# Designing a Nanobody for an Acidic Helical Surface

A small helical protein studded with glutamates and aspartates poses a mixed chemical problem. Its carboxylates invite positive charge, yet the tyrosines, isoleucine and alanine among them call for side chains that can pack, and an isolated lysine complicates any purely electrostatic plan. A binder has to answer all of these at once.

The target here is a carrier domain-containing protein from Flavobacteriales. The site is mostly helical, running from Glu5 to Ile18 and taking in Val23, Lys24, Glu49, Arg52 and Asn53, with Cys21 and Asp22 in a loop.

Target sequence: MENQEEVYEKVYGIIADIAECDVKDLSPDTDLSNEMGVTSLMGLEVLVELERNFEVSLDEEILIKMTTPKDIVAILNEELAN

The binder is a nanobody, which reaches the target through three loops: CDR1, CDR2 and CDR3. Its residues are numbered sequentially along the chain, not by an antibody scheme.

Starting nanobody: QVQLQESGGGLVAAGGSLRLSCAASGNSFSNYRMGWYRQAPGKERELVASISVIDFTDYADSVKGRFTISRDNAKNTVYLAMASLKPEDTAVYYCAAVNVVKSYRRGYSEGEYDYWGQGTQVTVSS

In silico complex, binder last:
Amino acid sequence: MENQEEVYEKVYGIIADIAECDVKDLSPDTDLSNEMGVTSLMGLEVLVELERNFEVSLDEEILIKMTTPKDIVAILNEELAN
Amino acid sequence: QVQLQESGGGLVAAGGSLRLSCAASGNSFSNYRMGWYRQAPGKERELVASISVIDFTDYADSVKGRFTISRDNAKNTVYLAMASLKPEDTAVYYCAAVNVVKSYRRGYSEGEYDYWGQGTQVTVSS
């Protein structure tokens, strides 16, 4: 199981690249759509990169659950535990 | 792109202290995971300490409790405070960096760094 800080670091890197922001602008509770402007298309891009970087399979319904980085990390932890 | 310049090395007596600095030039310093490595003559380069973009730190067992890594994003600088120095700490110390925003697409792992300084010599006399 990956170190939680390493999981957050990777998640922040992906979000920051796609949303065109700096990692310092993110926190576990940042609302990605309302605070960072993450659109539905950007959300799909994030999901694809999560699947690739963590080698997991994520259903597209996960998009509606990806409100904050904390939500994303929780989803990843659940998938990585299987 | 980032360029790294180490400073603060030198000769110090056993039990003494030094503080290394690594100045980064370039943009987006806060997006970089930073690390300190060292290489003694005849040995492989080894990780000493790292600090993530969220300020999580990790240390080699041989330096835990004696060395402290920190960063100052306003000054684009990472530090290694070294205390209780021993002759076996003698090495060239290198600053290293990886941009976590740009590097995730190709994949990167612990210990993979894209940018390296030229190194600063630390010599601990007995």

Both the structures and the rankings below were computed, not measured, so experiments could tell a different story. Each mutant was compared with the working design, meaning the best one so far.

## CDR3: Arg105 and its acidic neighbors

The first mutant carried Arg105 to Pro. In the starting design, Arg105 formed salt bridges with the target's Asp17 and Glu49, and its backbone hydrogen-bonded to Arg52. The mutant ranked worse, so the starting design stayed in place. Pro105 made only slight contact with the target's Lys10, and nearby Tyr104 lost its packing on Glu49 and its backbone hydrogen bond to Arg52. The likely reason is charge: proline has none to offer two acids.

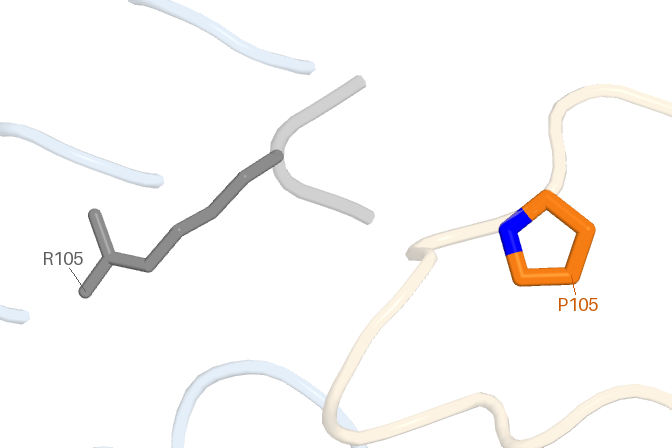
Arg105 to Pro, with the old binder laid onto the new pose; the old side chain is gray and the new one orange, target residues are blue wherever drawn, and none is close enough to appear here. These views use one predicted model apiece and draw its polar contacts as dashes; the discussion ignores those that don't recur across predictions.

## CDR1 and CDR2: facing Glu5, Glu9 and Lys24

The next mutant paired Ser30 to Lys in CDR1 with Phe56 to Ile in CDR2. Ser30 had packed against the target's Lys24, and Phe56 against Glu5. The pair came out far behind in the prediction, and the working design was unchanged. The model did not settle on a reliable placement, so there are no new contacts to read. Putting a lysine beside Lys24 may have caused repulsion, though the two substitutions cannot be separated.

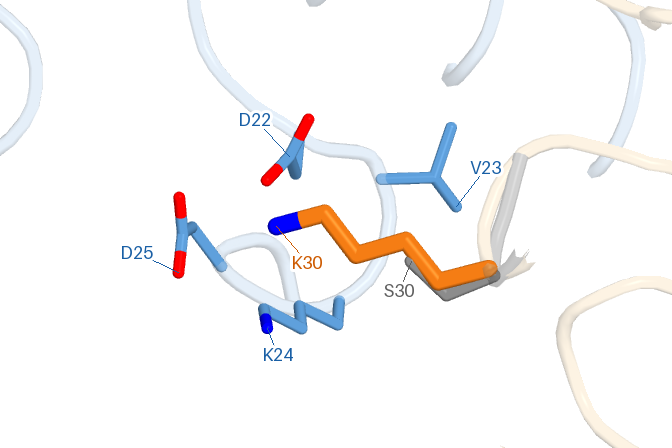
Ser30 to Lys, laid onto the earlier design's pose, with target residues Asp22, Val23, Lys24 and Asp25.

Arg33 to Asn came next, on its own. Arg33, in CDR1, packed on the target's Glu9 and formed a salt bridge with it. This mutant was predicted to bind far more weakly, and Arg33 was kept. Its pose was too uncertain to interpret. Asparagine is polar but uncharged, so the loss of the ion pair with Glu9 is a plausible cause.

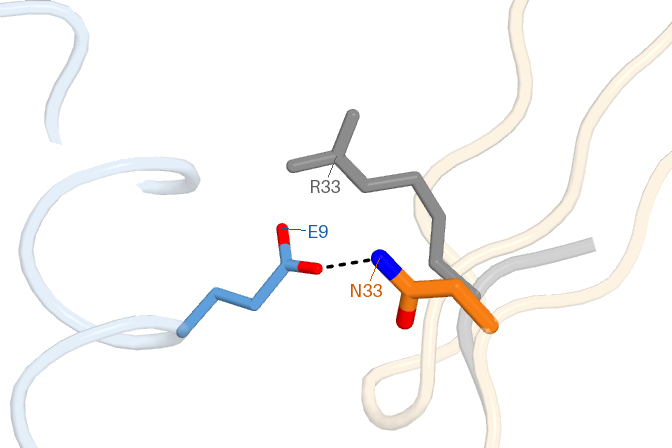
Arg33 to Asn, with target residue Glu9.

Another mutant combined Arg33 to Glu with Tyr104 to Ser in CDR3. Arg33 still held Glu9, while Tyr104 packed among Gly13, Ile14, Asp17 and Glu49, hydrogen-bonded to Asp17, and used its backbone to reach Arg52. The double mutant scored far below the working design, which was retained. Again no dependable pose emerged. Glutamate would set like charges against each other at Glu9, and serine gives up an aromatic ring; either or both could be responsible.

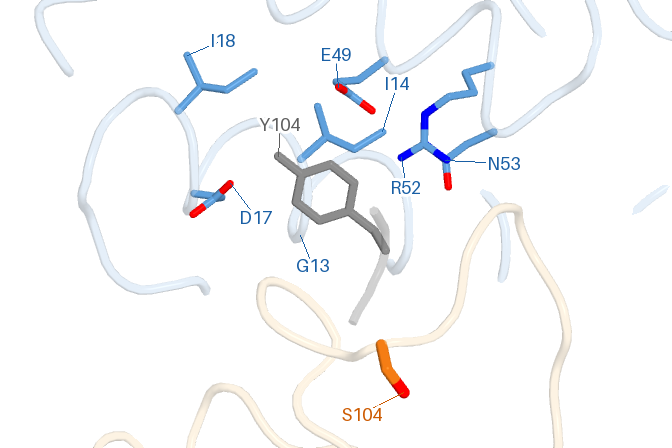
Tyr104 to Ser, laid onto the earlier design's pose, with target residues Gly13, Ile14, Asp17, Ile18, Glu49, Arg52 and Asn53.

## Along CDR3: positions 108 and 105

Tyr108 to Ser was tried next. Tyr108 had hydrogen-bonded to the target's Glu9. The mutant ranked far better and became the new working design. Ser108 itself made only a glancing contact with Glu55. Elsewhere, Tyr104 gained packing on Asn53, while Arg105 lost its salt bridge with Glu49 and kept the one with Asp17. On balance, these contacts do not explain so large a gain.

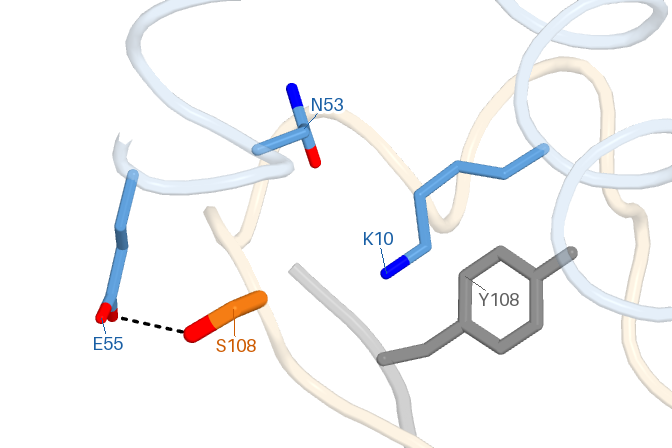
Tyr108 to Ser, with the old binder laid onto the new pose and target residues Lys10, Asn53 and Glu55.

With Ser108 in place, position 105 was revisited with Arg105 to Thr. The arginine now had its salt bridge with Asp17 alone. The mutant is expected to be a far weaker binder, so Arg105 remained. Thr105 did little more than graze the target's Arg52. As with proline, the missing positive charge is the simplest explanation.

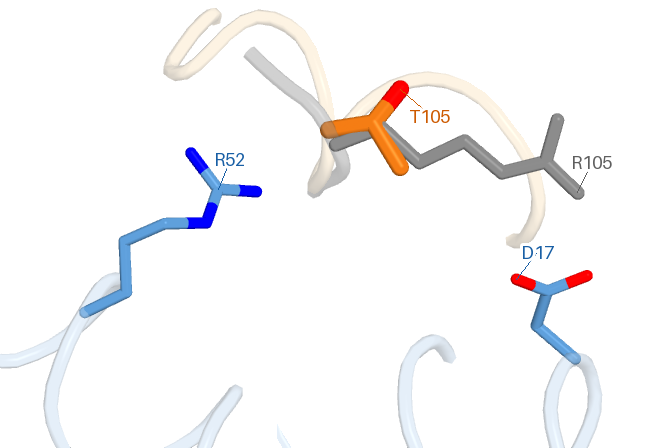
Arg105 to Thr, with target residues Asp17 and Arg52.

## CDR1 and the neighboring CDR3 positions

One mutant joined Asn31 to Ser in CDR1 with Ser109 to Asn in CDR3. Asn31 hydrogen-bonded to the target's Asp22 and to the backbone of Val23; Ser109 had no lasting contact with the target. The pair landed far below the working design, which carried on unchanged. No trustworthy pose was available. Serine's shorter side chain may not have reached both partners, but the change at 109 could equally have contributed.

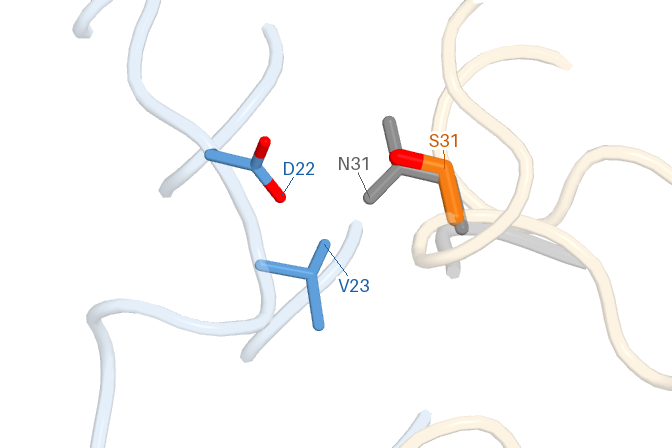
Asn31 to Ser, with target residues Asp22 and Val23.

Ser30 to Tyr and Arg33 to Asp were then made together. In the working design, Ser30 only brushed against Lys24, and Arg33 kept its packing and salt bridge at Glu9. The prediction placed this mutant far behind, and neither substitution was carried forward. The modelled pose was not firm enough to give contacts. An aspartate facing Glu9 would be expected to repel it, although the tyrosine's share is unknown.

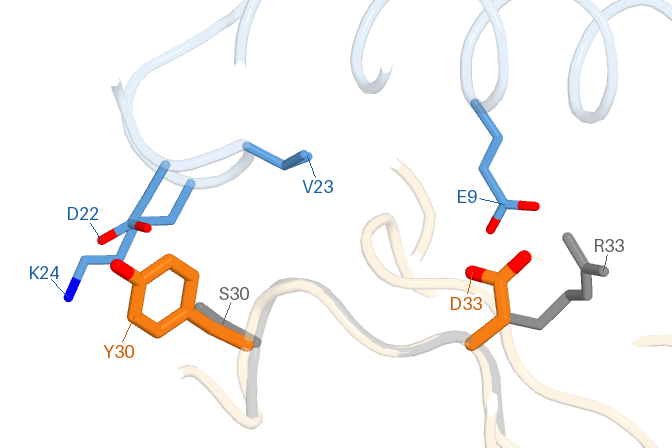
Ser30 to Tyr and Arg33 to Asp, laid onto the earlier design's pose, with target residues Glu9, Asp22, Val23 and Lys24.

The next pair was Ser52 to Pro in CDR2 and Tyr104 to Phe in CDR3. Ser52 lay at the edge of contact with Glu9. Tyr104 packed on Gly13, Ile14, Asp17, Glu49 and Asn53 and hydrogen-bonded to Asp17. Together they ranked far worse, and both original residues stayed. The new arrangement could not be modelled with confidence. Phenylalanine keeps the ring but lacks the hydroxyl, which may matter beside Asp17; proline may also have disturbed CDR2.

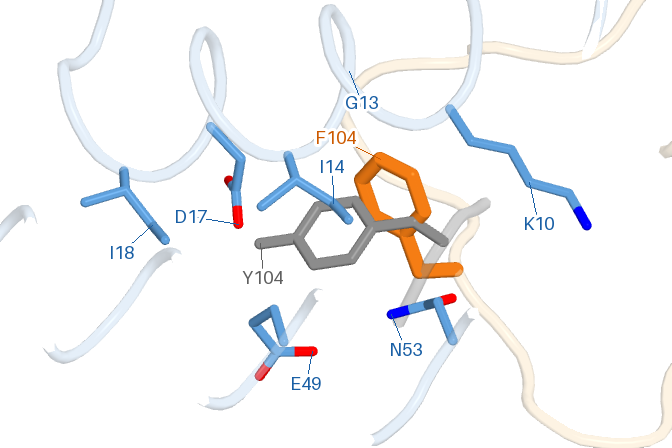
Tyr104 to Phe, with target residues Lys10, Gly13, Ile14, Asp17, Ile18, Glu49 and Asn53.

Tyr104 to Leu tested the same position alone, starting from the same set of contacts. The outcome was a predicted binder far weaker than the working design, so Tyr104 held its place. Here too the pose was unreliable. Leucine is greasy enough to pack, but it has neither an aromatic ring nor a hydroxyl, and this site seems to need at least one of them.

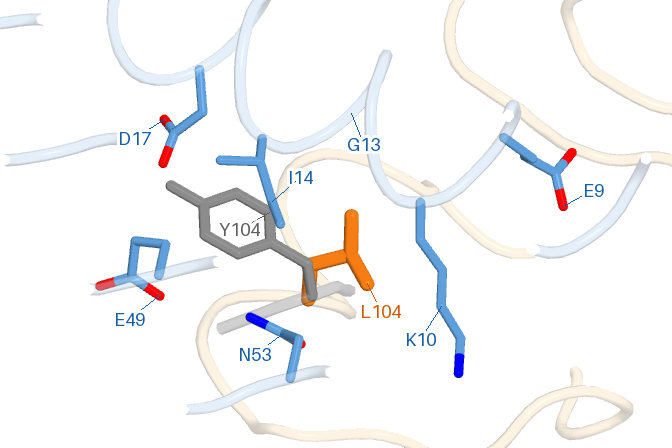
Tyr104 to Leu, with target residues Glu9, Lys10, Gly13, Ile14, Asp17, Glu49 and Asn53.

Ser109 to Tyr followed, at a position with no steady target contact. It scored far below the working design, and Ser109 was retained. Tyr109 found no steady contact either. The contacts leave this result unexplained; a bulky side chain could have upset the loop itself.

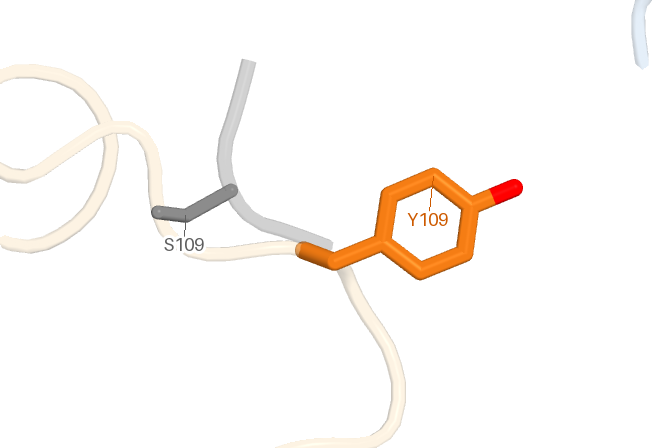
Ser109 to Tyr, with no target residue close enough to be drawn.

Ser30 to Gly was next combined with Arg33 to Asn. Ser30 was still only grazing Lys24, and Arg33 still paired with Glu9. This mutant was far behind in the prediction, leaving the working design as it was. Its contacts could not be read with confidence. Losing the arginine's charge is again a reasonable suspect, since the same asparagine substitution had ranked far worse alone.

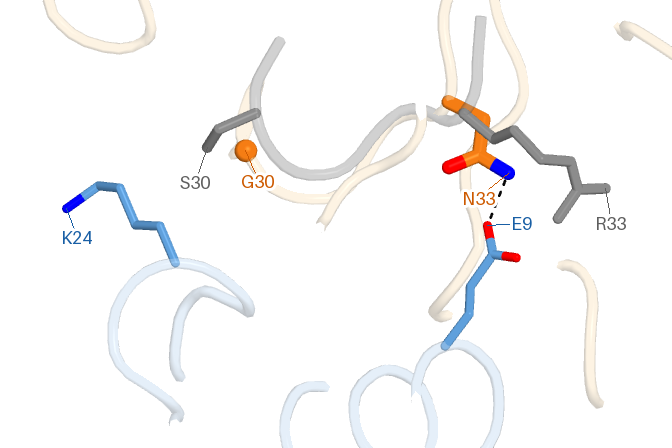
Ser30 to Gly and Arg33 to Asn, with target residues Glu9 and Lys24.

## CDR2: the contact with Glu5, Tyr8 and Tyr12

Attention moved to CDR2, with Ile54 to Leu and Phe56 to Tyr made together. Ile54 packed on the target's Glu5 and Tyr12, and Phe56 on Glu5. The mutant ranked better, and both substitutions joined the working design. Leu54 now packed on Tyr8 and Tyr12, while Tyr56 stayed against Glu5. Leucine's contact with two tyrosine rings, and a polar hydroxyl near a glutamate, both suit the site, but the pair does not show which mattered more.

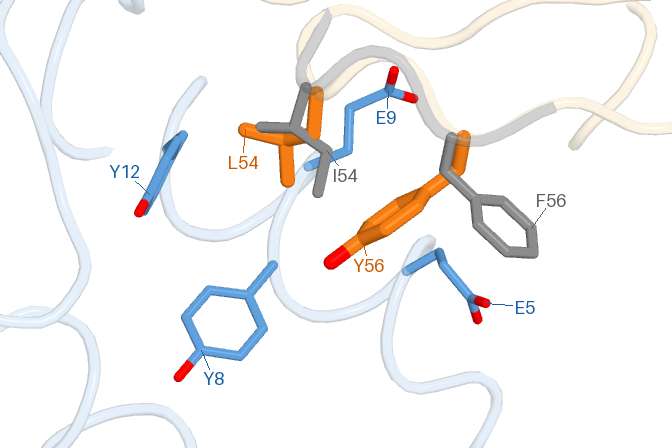
Ile54 to Leu and Phe56 to Tyr, with target residues Glu5, Tyr8, Glu9 and Tyr12.

Tyr56 to Ser then probed one half of that pair. Tyr56 was packing on Glu5. The mutant is predicted to bind far more weakly, and Tyr56 was kept. Ser56 still packed on Glu5, but Arg33 lost its packing on Glu9. The likely shortfall is size: serine is much smaller than tyrosine and has no ring.

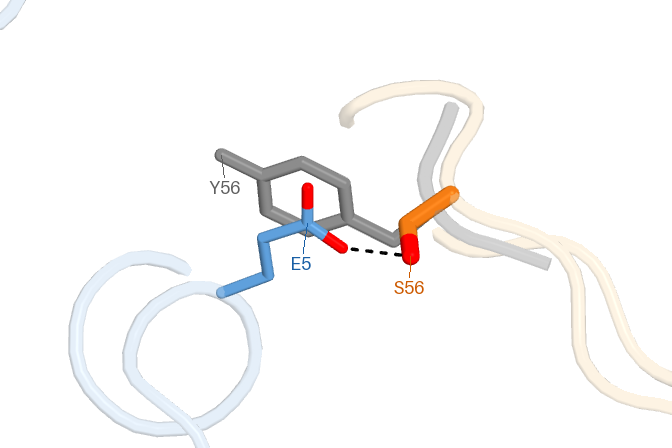
Tyr56 to Ser, with target residue Glu5.

## CDR3: from Glu49 to Cys21

Tyr104 to Phe returned, now alongside Ser108 to Val. Tyr104 had its full packing surface, its hydrogen bond to Asp17 and a backbone hydrogen bond to Arg52; Ser108 barely met Lys10. The double mutant came out far behind, so neither substitution was adopted. No confident structure was available to show why. Loss of the tyrosine hydroxyl fits, as does placing a greasy valine at 108, and the two cannot be told apart.

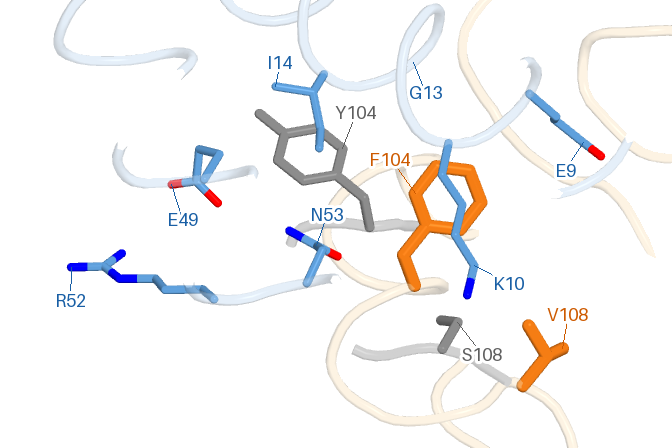
Tyr104 to Phe and Ser108 to Val, with target residues Glu9, Lys10, Gly13, Ile14, Glu49, Arg52 and Asn53.

The last mutant was Val101 to Lys. Val101 packed on the target's Ala16 and Asp17. The substitution moved the design ahead in the prediction and was carried forward. Lys101 kept both packing contacts and added a hydrogen bond from its side chain to the backbone of Cys21, while Ser30 gained one to Asp22. A long, positively charged side chain suits a spot beside Asp17.

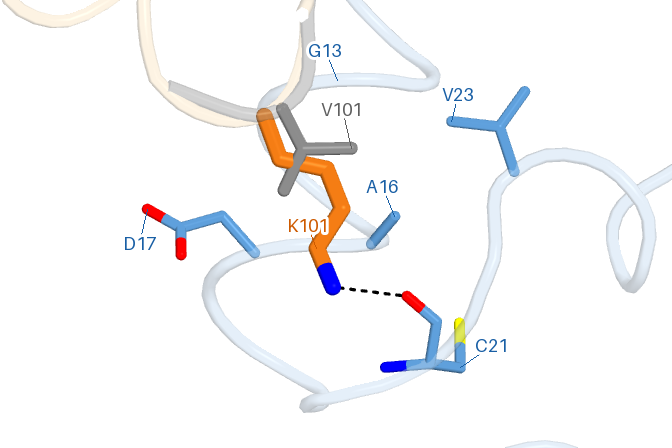
Val101 to Lys, with target residues Gly13, Ala16, Asp17, Cys21 and Val23.

This last mutant is the overall best. It combines Leu54, Tyr56, Lys101 and Ser108, and ranks far better than the starting design.

Final nanobody: QVQLQESGGGLVAAGGSLRLSCAASGNSFSNYRMGWYRQAPGKERELVASISVLDYTDYADSVKGRFTISRDNAKNTVYLAMASLKPEDTAVYYCAAVNVKKSYRRGSSEGEYDYWGQGTQVTVSS

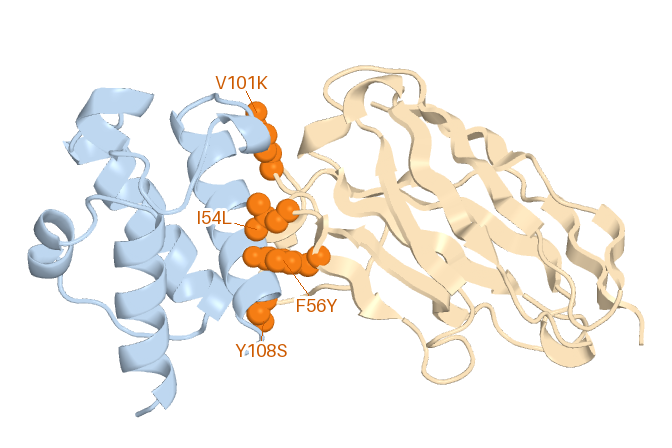
The whole final complex, with the target pale blue, the binder pale orange, and the side chains that differ from the start shown as orange spheres.

## What this target wants from a binder

The predictions favor positive charge placed precisely against the target's acids. Arg33 belongs opposite Glu9: asparagine alone ranked far worse, and acidic replacements fared just as badly, though only in pairs. Arg105 belongs beside Asp17, where neither proline nor threonine could stand in. Lys101 adds a third positive group, one that also packs and reaches the backbone at Cys21.

Between these charges, position 104 calls for a large aromatic residue that can also hydrogen-bond. Leucine failed to replace Tyr104 in the prediction, and phenylalanine did no better, though it was only tried with a partner. In CDR2, Tyr56 is favored over serine against Glu5, and Leu54 looks well suited to Tyr8 and Tyr12, although its own contribution was never isolated.

Some positions favor restraint. Serine at 108 was far better than tyrosine, and tyrosine at 109 was costly, even though contacts account for neither result. In CDR1, Ser30 and Asn31 are best left alone for now, since they were changed only in combination. The things to avoid are acids facing Glu9, loss of charge near Asp17, and extra bulk at 109.